Student: The target is an acyl-CoA thioester hydrolase from a Planctomycetota bacterium, possibly one domain of it: MPAVFELRRTVQPHEIDDQGHVGNVEYLRWLQDAAVEHSAAQGWPKERYLEFGAVFVVRSHQIEYLQPAFAGDEVKVVTWVNSFHKFTTVRKYQVIRERDSLLLAKAATNWAFISWPNRLPKRFPPELVAAFVQVSEDQEPSSSPGNRVRSA

The starting design is an 89-residue minibinder: RRVRIEFELEDDDDGDRDLYVRLVDEDDGEVLREYRLRDDDDYEIDDEYVDDFREFGEFNTREIDDEEELDEVFEEIVESVKEFLRPPR

Predicted complex (target, then binder):
Amino acid sequence: MPAVFELRRTVQPHEIDDQGHVGNVEYLRWLQDAAVEHSAAQGWPKERYLEFGAVFVVRSHQIEYLQPAFAGDEVKVVTWVNSFHKFTTVRKYQVIRERDSLLLAKAATNWAFISWPNRLPKRFPPELVAAFVQVSEDQEPSSSPGNRVRSA
Amino acid sequence: RRVRIEFELEDDDDGDRDLYVRLVDEDDGEVLREYRLRDDDDYEIDDEYVDDFREFGEFNTREIDDEEELDEVFEEIVESVKEFLRPPR
Repeated sequence: MPAVFELRRTVQPHEIDDQGHVGNVEYLRWLQDAAVEHSAAQGWPKERYLEFGAVFVVRSHQIEYLQPAFAGDEVKVVTWVNSFHKFTTVRKYQVIRERDSLLLAKAATNWAFISWPNRLPKRFPPELVAAFVQVSEDQEPSSSPGNRVRSA
Repeated sequence: RRVRIEFELEDDDDGDRDLYVRLVDEDDGEVLREYRLRDDDDYEIDDEYVDDFREFGEFNTREIDDEEELDEVFEEIVESVKEFLRPPR
């Protein structure tokens, strides 16, 4: 029953931009994949949210790009739930290269829990909150920080 | 016709707060349906919660063909608002 979920993947050639490294948008795809897979692993796949009458929508993403990634790199996306609030939750991430444990990026997503189809704020059911172990900032996983911020 | 959801917070003379939930005709602003939710023991009516409803409700524009559909949609909206504002037990 891990608080922290890891999604491993190999960087694909189609994820590389014209400058020879992973495009910034591809990091967002990796984050969302990891969030969806973590939720499913905890017994909350997309179908269960819809049966409950709700969906998650993104309110915001915050991403720090610390080091580039290249085709063939093996990376892991490490993710956890930081907190639940009225109808929102904060999920955090680290993208780490496996070979050298280098932190490539870190991120946070603020998700809103919305009734479907009328799209109004919806309180979390207790069983959803109970499915995730919340990880406060002082308990976050350690990683090797990147020393540079990529130009945006 | 296109309709949207509107939320208005009103303080009464006794300092109690009421939340008005409305379905409004998008073209002319006519109030088509209205429900008053009173601040009482069952509901928490707070500026922050109303702001949350405005944030998401103002994107909820619908095409509605007849009065029966208006009633059904409005009932669902009111129940969602009540459920959110009623504290968990």

Where do they meet?

Tutor: All structures and outcomes here are computed, not measured. The site includes the target's strand residues Arg59, Ala112 and Ile114, and its loops at Lys86 and Phe87 and from Pro117 to Arg123. The binder covers it mainly with two helices, the first carrying Phe56 and the second Phe84. Each trial mutates the best design so far.

Student: The first trial makes Glu55Lys and Asn60Lys. Glu55 forms a salt bridge with target Arg59, and the loop residue Asn60 hydrogen-bonds to target Asn118's backbone. Is binding predicted to strengthen or weaken?

Tutor: It is predicted to weaken. Lys60 reaches the backbones of target Pro117 and Asn118, but Lys55 puts a positive charge beside Arg59. Repulsion is plausible, though neither mutation is tested alone.

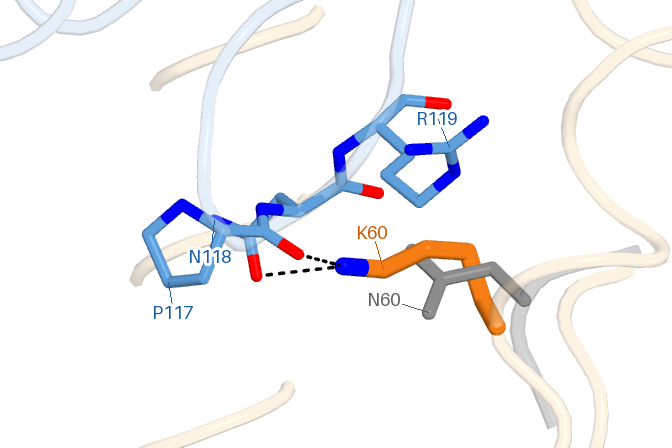
Asn60Lys near target Pro117, Asn118 and Arg119, with the old side chain gray, the new orange and the target's residues blue. Here and below, any dashes link polar atoms that lie close in one sampled model; the text follows the consensus of the predictions, so the two can differ.

Student: Gly57, in the first helix, only grazes target Leu120. Which way does Gly57Trp shift predicted affinity?

Tutor: Sharply downward, and the binder has no reliable placement. There is probably no room for so large a ring.

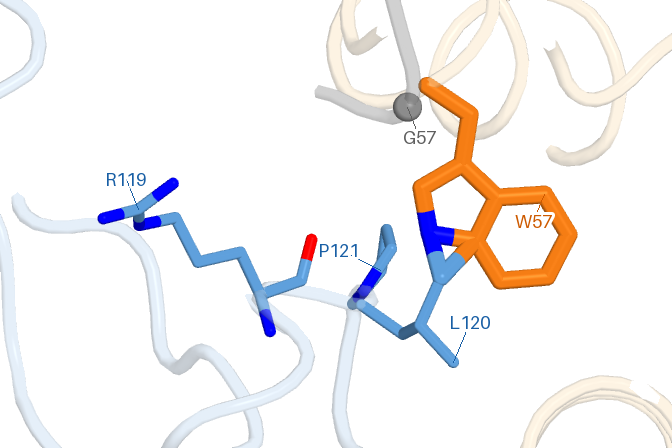
Gly57Trp near target Arg119, Leu120 and Pro121.

Student: Ile77, in the second helix, lightly touches target Asn118 and Leu120. Is it true that Ile77Leu would impair recognition?

Tutor: True, predicted recognition suffers greatly. Leu77 rests against Leu120, and binder Asn60 shifts its hydrogen bond to target Arg119's backbone. These small changes don't explain so large a loss.

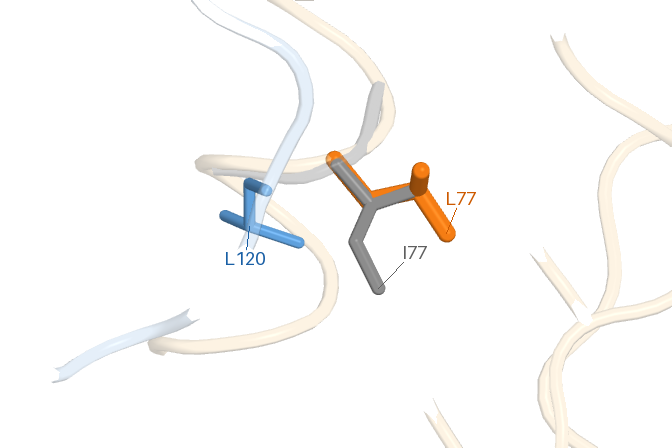
Ile77Leu near target Leu120, with the old binder overlaid on the new pose.

Student: Next come Phe56Gln, Gly57Tyr, Glu76Ser and Phe84Met. Phe56 lies against target Arg59, Phe87, Ala112, Ile114 and Pro121, and Phe84 against target Phe87, Pro121, Lys122 and Arg123. The other two make little contact. Stronger or weaker?

Tutor: Much weaker, by prediction, with no dependable binding arrangement. Losing both rings may dismantle the interface's hydrophobic center, but the blame can't be apportioned.

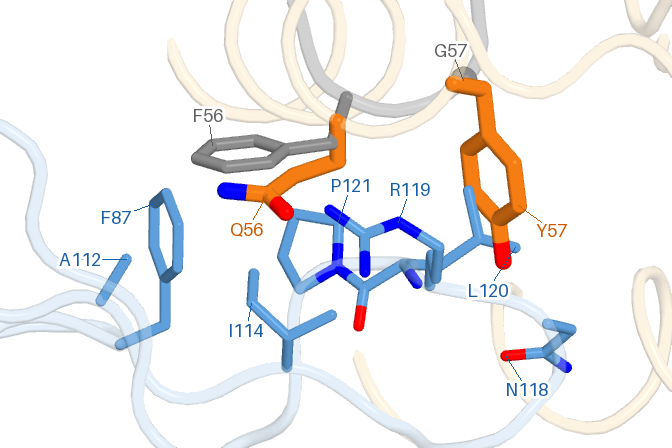
Phe56Gln and Gly57Tyr overlaid on the earlier pose, near target Phe87, Ile114, Leu120 and Pro121.

Student: Glu55Arg changes the partner of target Arg59, and Glu76Met a second-helix residue that brushes target Asn118. Where does affinity go?

Tutor: It likely drops steeply, and no convincing complex emerges. A positive residue again replaces Glu55, which fits repulsion from Arg59, although Met76 may contribute.

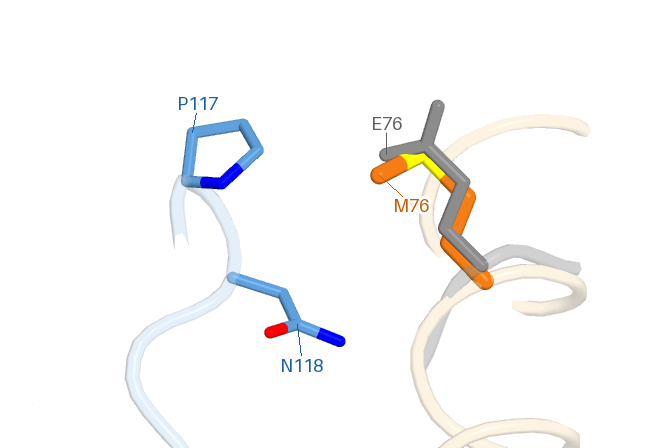
Glu76Met near target Pro117 and Asn118.

Student: Asp52, in the first helix, sits against target Phe87. Would Asp52Leu impair recognition?

Tutor: Yes, severely, in the prediction. Leucine still meets Phe87, and binder Arg62 gains a hydrogen bond to target Asn118, so the contacts don't account for it. Perhaps this basic site favors keeping the negative charge.

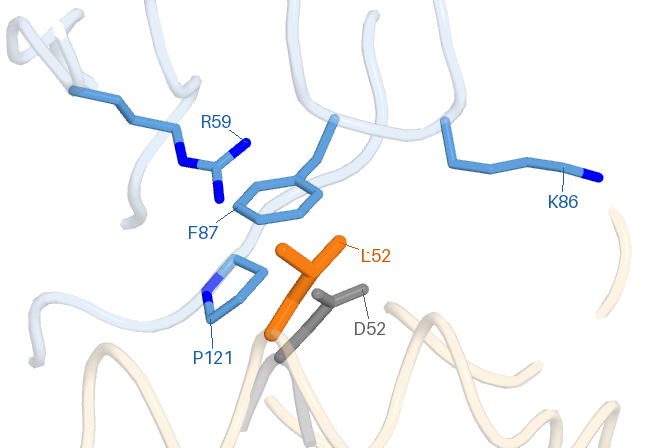
Asp52Leu near target Arg59, Lys86, Phe87 and Pro121.

Student: Binder Glu76 skims target Asn118, and binder Arg86, in a loop, skims target Arg123. Do Glu76Leu and Arg86Asn strengthen or weaken binding?

Tutor: They are predicted to weaken it. Both new residues stay marginal, while binder Pro88 loses its packing against Arg123, which may be the cost.

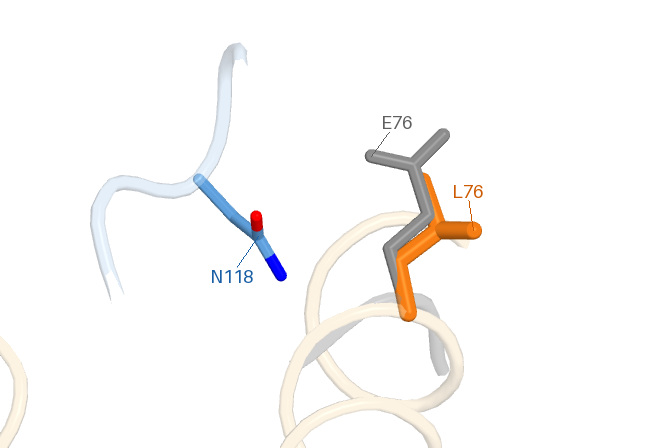
Glu76Leu near target Asn118.

Student: Take Tyr49Lys, Phe56Asn, Asn60Phe and Ile77Leu. Tyr49 leans on target Lys86, Phe56 covers the hydrophobic patch, Asn60 bonds to target Asn118, and Ile77 grazes it. Which direction does affinity take?

Tutor: It is expected to fall a long way, and the binder's position becomes uncertain. Ile77Leu already does badly alone; removing the ring and placing lysine near Lys86 could add to that.

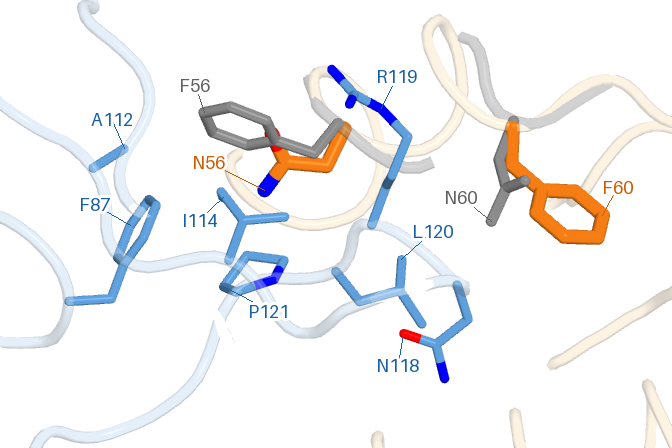
Phe56Asn and Asn60Phe overlaid on the earlier pose, near target Phe87, Ile114, Asn118 and Pro121.

Student: Phe84 nestles among target Phe87, Pro121, Lys122 and Arg123. Suppose I say Phe84Trp impairs recognition. True?

Tutor: True, with a large predicted loss. Tryptophan keeps those contacts and adds target Lys86, but binder Glu44 loses its salt bridge to Arg123. The bigger ring may disturb its surroundings, so touching more need not help.

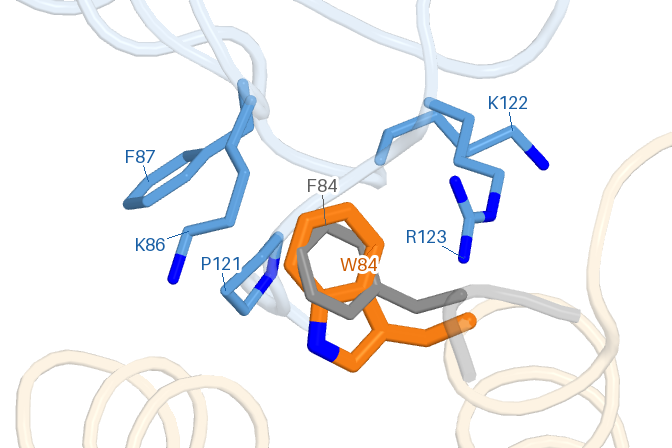
Phe84Trp near target Lys86, Phe87 and Pro121 through Arg123.

Student: Now Phe53Met, Phe56Arg, Ser80Tyr and Phe84Asp. Phe53 contacts target Leu120 and Pro121, Ser80 hydrogen-bonds to target Asn118, and the other two rings share target Phe87 and Pro121. Is binding stronger or weaker?

Tutor: Predicted binding is far weaker, without a trustworthy pose. Charged side chains probably suit that nonpolar surface poorly, though no single mutation is isolated.

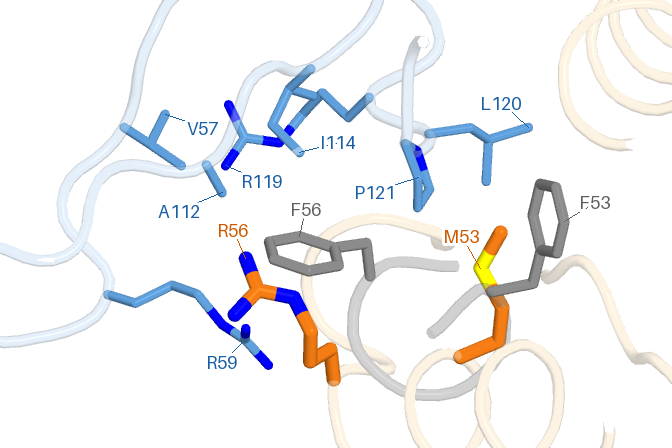
Phe56Arg and Phe53Met overlaid on the earlier pose, near target Arg59, Ile114, Leu120 and Pro121.

Student: Asp47, in the first helix, has no lasting target contact, and Asn60 bonds to target Asn118's backbone. How do Asp47Arg and Asn60Thr shift affinity?

Tutor: Upward; affinity likely rises, and this becomes the best design so far. Arg47 makes no steady contact, and Thr60 only brushes target Asn118 and Arg119, so the contacts leave the gain unexplained.

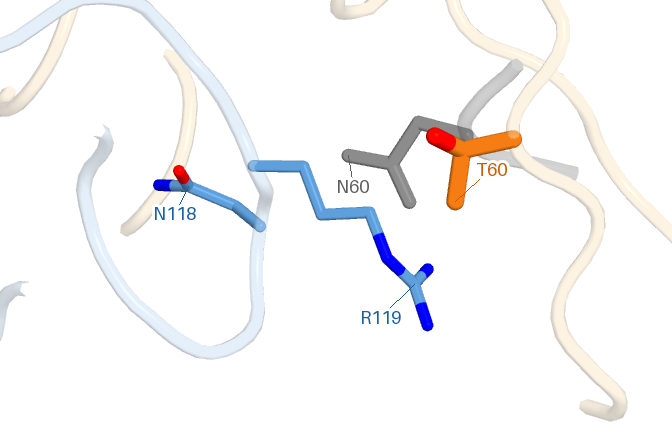
Asn60Thr near target Asn118 and Arg119.

Student: On that background, Phe56Met replaces the ring on the hydrophobic patch, and Ser80Asp a second-helix partner of target Asn118. Would they impair recognition?

Tutor: Yes, predicted recognition declines. Asp80 hydrogen-bonds to target Ser115 and Asn118, but Met56 lacks the ring's contacts with target Arg59 and Ala112. The lost packing may outweigh the added bonding.

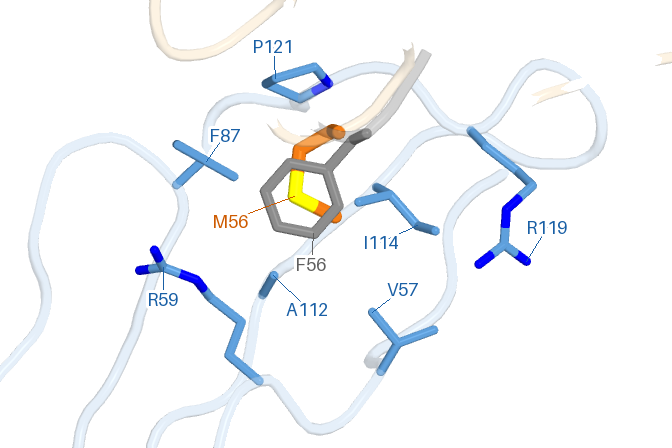
Phe56Met near target Arg59, Phe87, Ala112, Ile114 and Pro121.

Student: Phe53, in the first helix, now rests on target Pro121, while Glu76 grazes target Pro117 and Asn118. Do Phe53Ile and Glu76Val strengthen or weaken binding?

Tutor: They are predicted to weaken it greatly. Ile53 hardly reaches target Leu120 and Pro121, and Val76 stays peripheral. Shorter reach is a possible cause, and both new residues are beta-branched, which helices tend to disfavor.

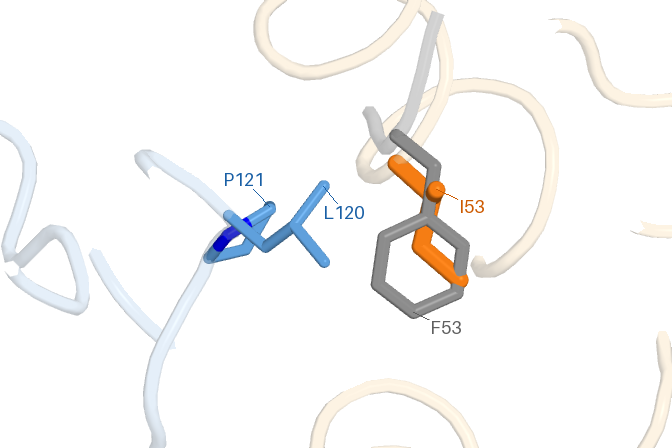
Phe53Ile near target Leu120 and Pro121.

Student: Tyr49, in the first helix, lies against target Lys86. Which way does Tyr49Asp move affinity?

Tutor: Predicted affinity rises, and the mutation is carried forward. Asp49 forms a salt bridge with Lys86, suggesting that pairing with this charge is worth more than laying a ring beside it.

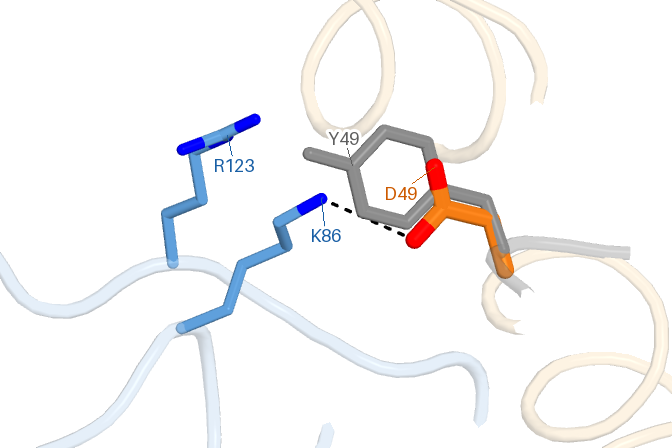
Tyr49Asp near target Lys86 and Arg123.

Student: Consider Asp46Leu, Glu76Ser, Ser80Asp and Arg86Glu. Binder Asp46, Glu76 and Arg86 lightly touch target Lys86, Asn118 and Arg123, respectively. Ser80 bonds to Asn118 and meets target Leu120. Would recognition be impaired?

Tutor: No, it is predicted to improve, and all four join the best design so far. Ser76 hydrogen-bonds to target Asn118, Asp80 to target Ser115 and Asn118, and binder Gly57 gains a backbone bond to target Arg119. Leu46 and Glu86, both in loops, make little or no contact. The polar network plausibly helps, but the credit belongs to the group.

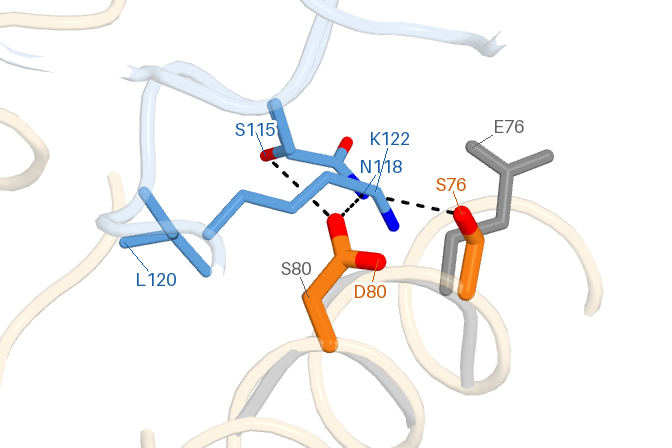
Ser80Asp and Glu76Ser near target Ser115, Asn118, Leu120 and Lys122.

Student: What about Phe53Met, Phe56Tyr, Glu83Gln and Pro88Asp? Phe53 touches target Pro121, Phe56 covers the hydrophobic patch, Glu83 pairs with target Lys122, and Pro88 rests on target Arg123. Stronger or weaker?

Tutor: Neither; predicted binding stays about the same, and they aren't kept. Met53 still reaches Pro121, Tyr56 retains much of the packing and hydrogen-bonds to target Arg59, and Gln83 hydrogen-bonds to Lys122. Asp88 loses contact. Gains and losses may cancel.

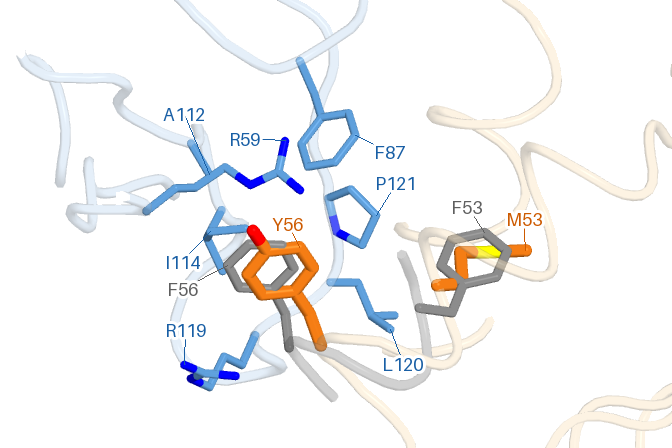
Phe56Tyr and Phe53Met near target Arg59, Phe87, Ile114 and Pro121.

Student: Binder Asp49, Asp52 and Glu83 form salt bridges with target Lys86, Arg59 and Lys122, respectively, and Phe53 meets target Pro121. Where do Asp49Asn, Asp52Glu, Phe53His and Glu83Ile send affinity?

Tutor: Far downward, by prediction, with no reliable docking. Removing two negative charges and making position 53 more polar could each contribute.

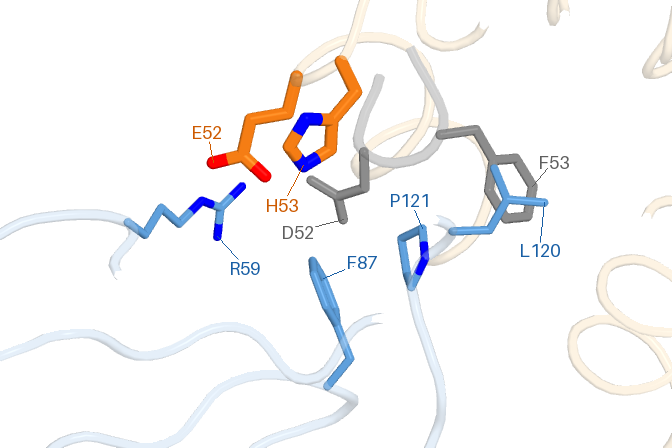
Phe53His and Asp52Glu overlaid on the earlier pose, near target Arg59, Phe87, Leu120 and Pro121.

Student: Phe56Met and Phe84Leu replace the rings that share target Phe87 and Pro121. Is it true that recognition would suffer?

Tutor: True, the predicted loss is large. Met56 keeps only target Ile114 and Pro121, and Leu84 packs against only Phe87 and Pro121. Binder Asp52's salt bridge and the backbone bonds from binder Gly57 and Ser76 also disappear. Hydrophobicity alone seems insufficient without the rings' broad surfaces.

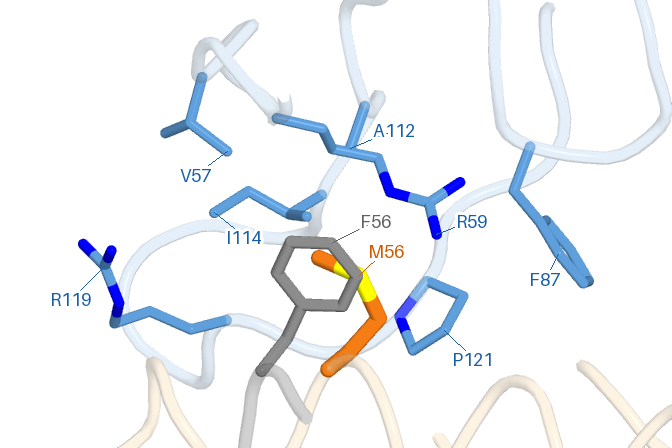
Phe56Met near target Val57, Arg59, Phe87, Ile114 and Pro121.

Student: Which design comes out best overall?

Tutor: The one carrying Asp46Leu, Asp47Arg, Tyr49Asp, Asn60Thr, Glu76Ser, Ser80Asp and Arg86Glu. It is predicted to bind far better than the start, with a confidently modelled interface: RRVRIEFELEDDDDGDRDLYVRLVDEDDGEVLREYRLRDDDDYEILREDVDDFREFGEFTTREIDDEEELDEVFESIVEDVKEFLEPPR

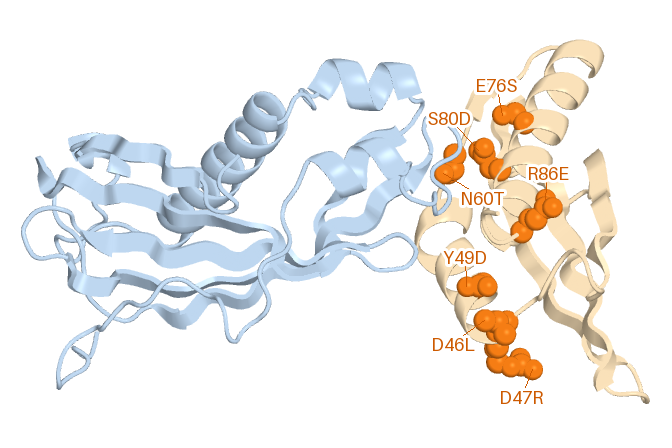
The final complex, with the target pale blue, the binder pale orange and side chains that differ from the start as orange spheres.

Student: So what does this target want from a binder?

Tutor: The predictions favor an aromatic center, with binder Phe56 on target Phe87, Ala112, Ile114 and Pro121, Phe84 between target Phe87 and Arg123, and Phe53 on Pro121. Tyr56 and Met53 appear tolerable, at least in one combination.

Around that center, they favor acidic side chains facing the target's positive charges: binder Asp49 with Lys86, Asp52 and Glu55 with Arg59, and Glu83 with Lys122. Small hydrogen-bonding residues, binder Ser76 and Asp80, seem to suit the target's Ser115 and Asn118 region, though that evidence comes from combined mutations.

Even as single changes, tryptophan at binder position 57 or 84 and leucine at 52 or 77 are strongly disfavored. The combined trials also argue against a positive charge at 55 and against giving up the aromatic rings at 56 and 84.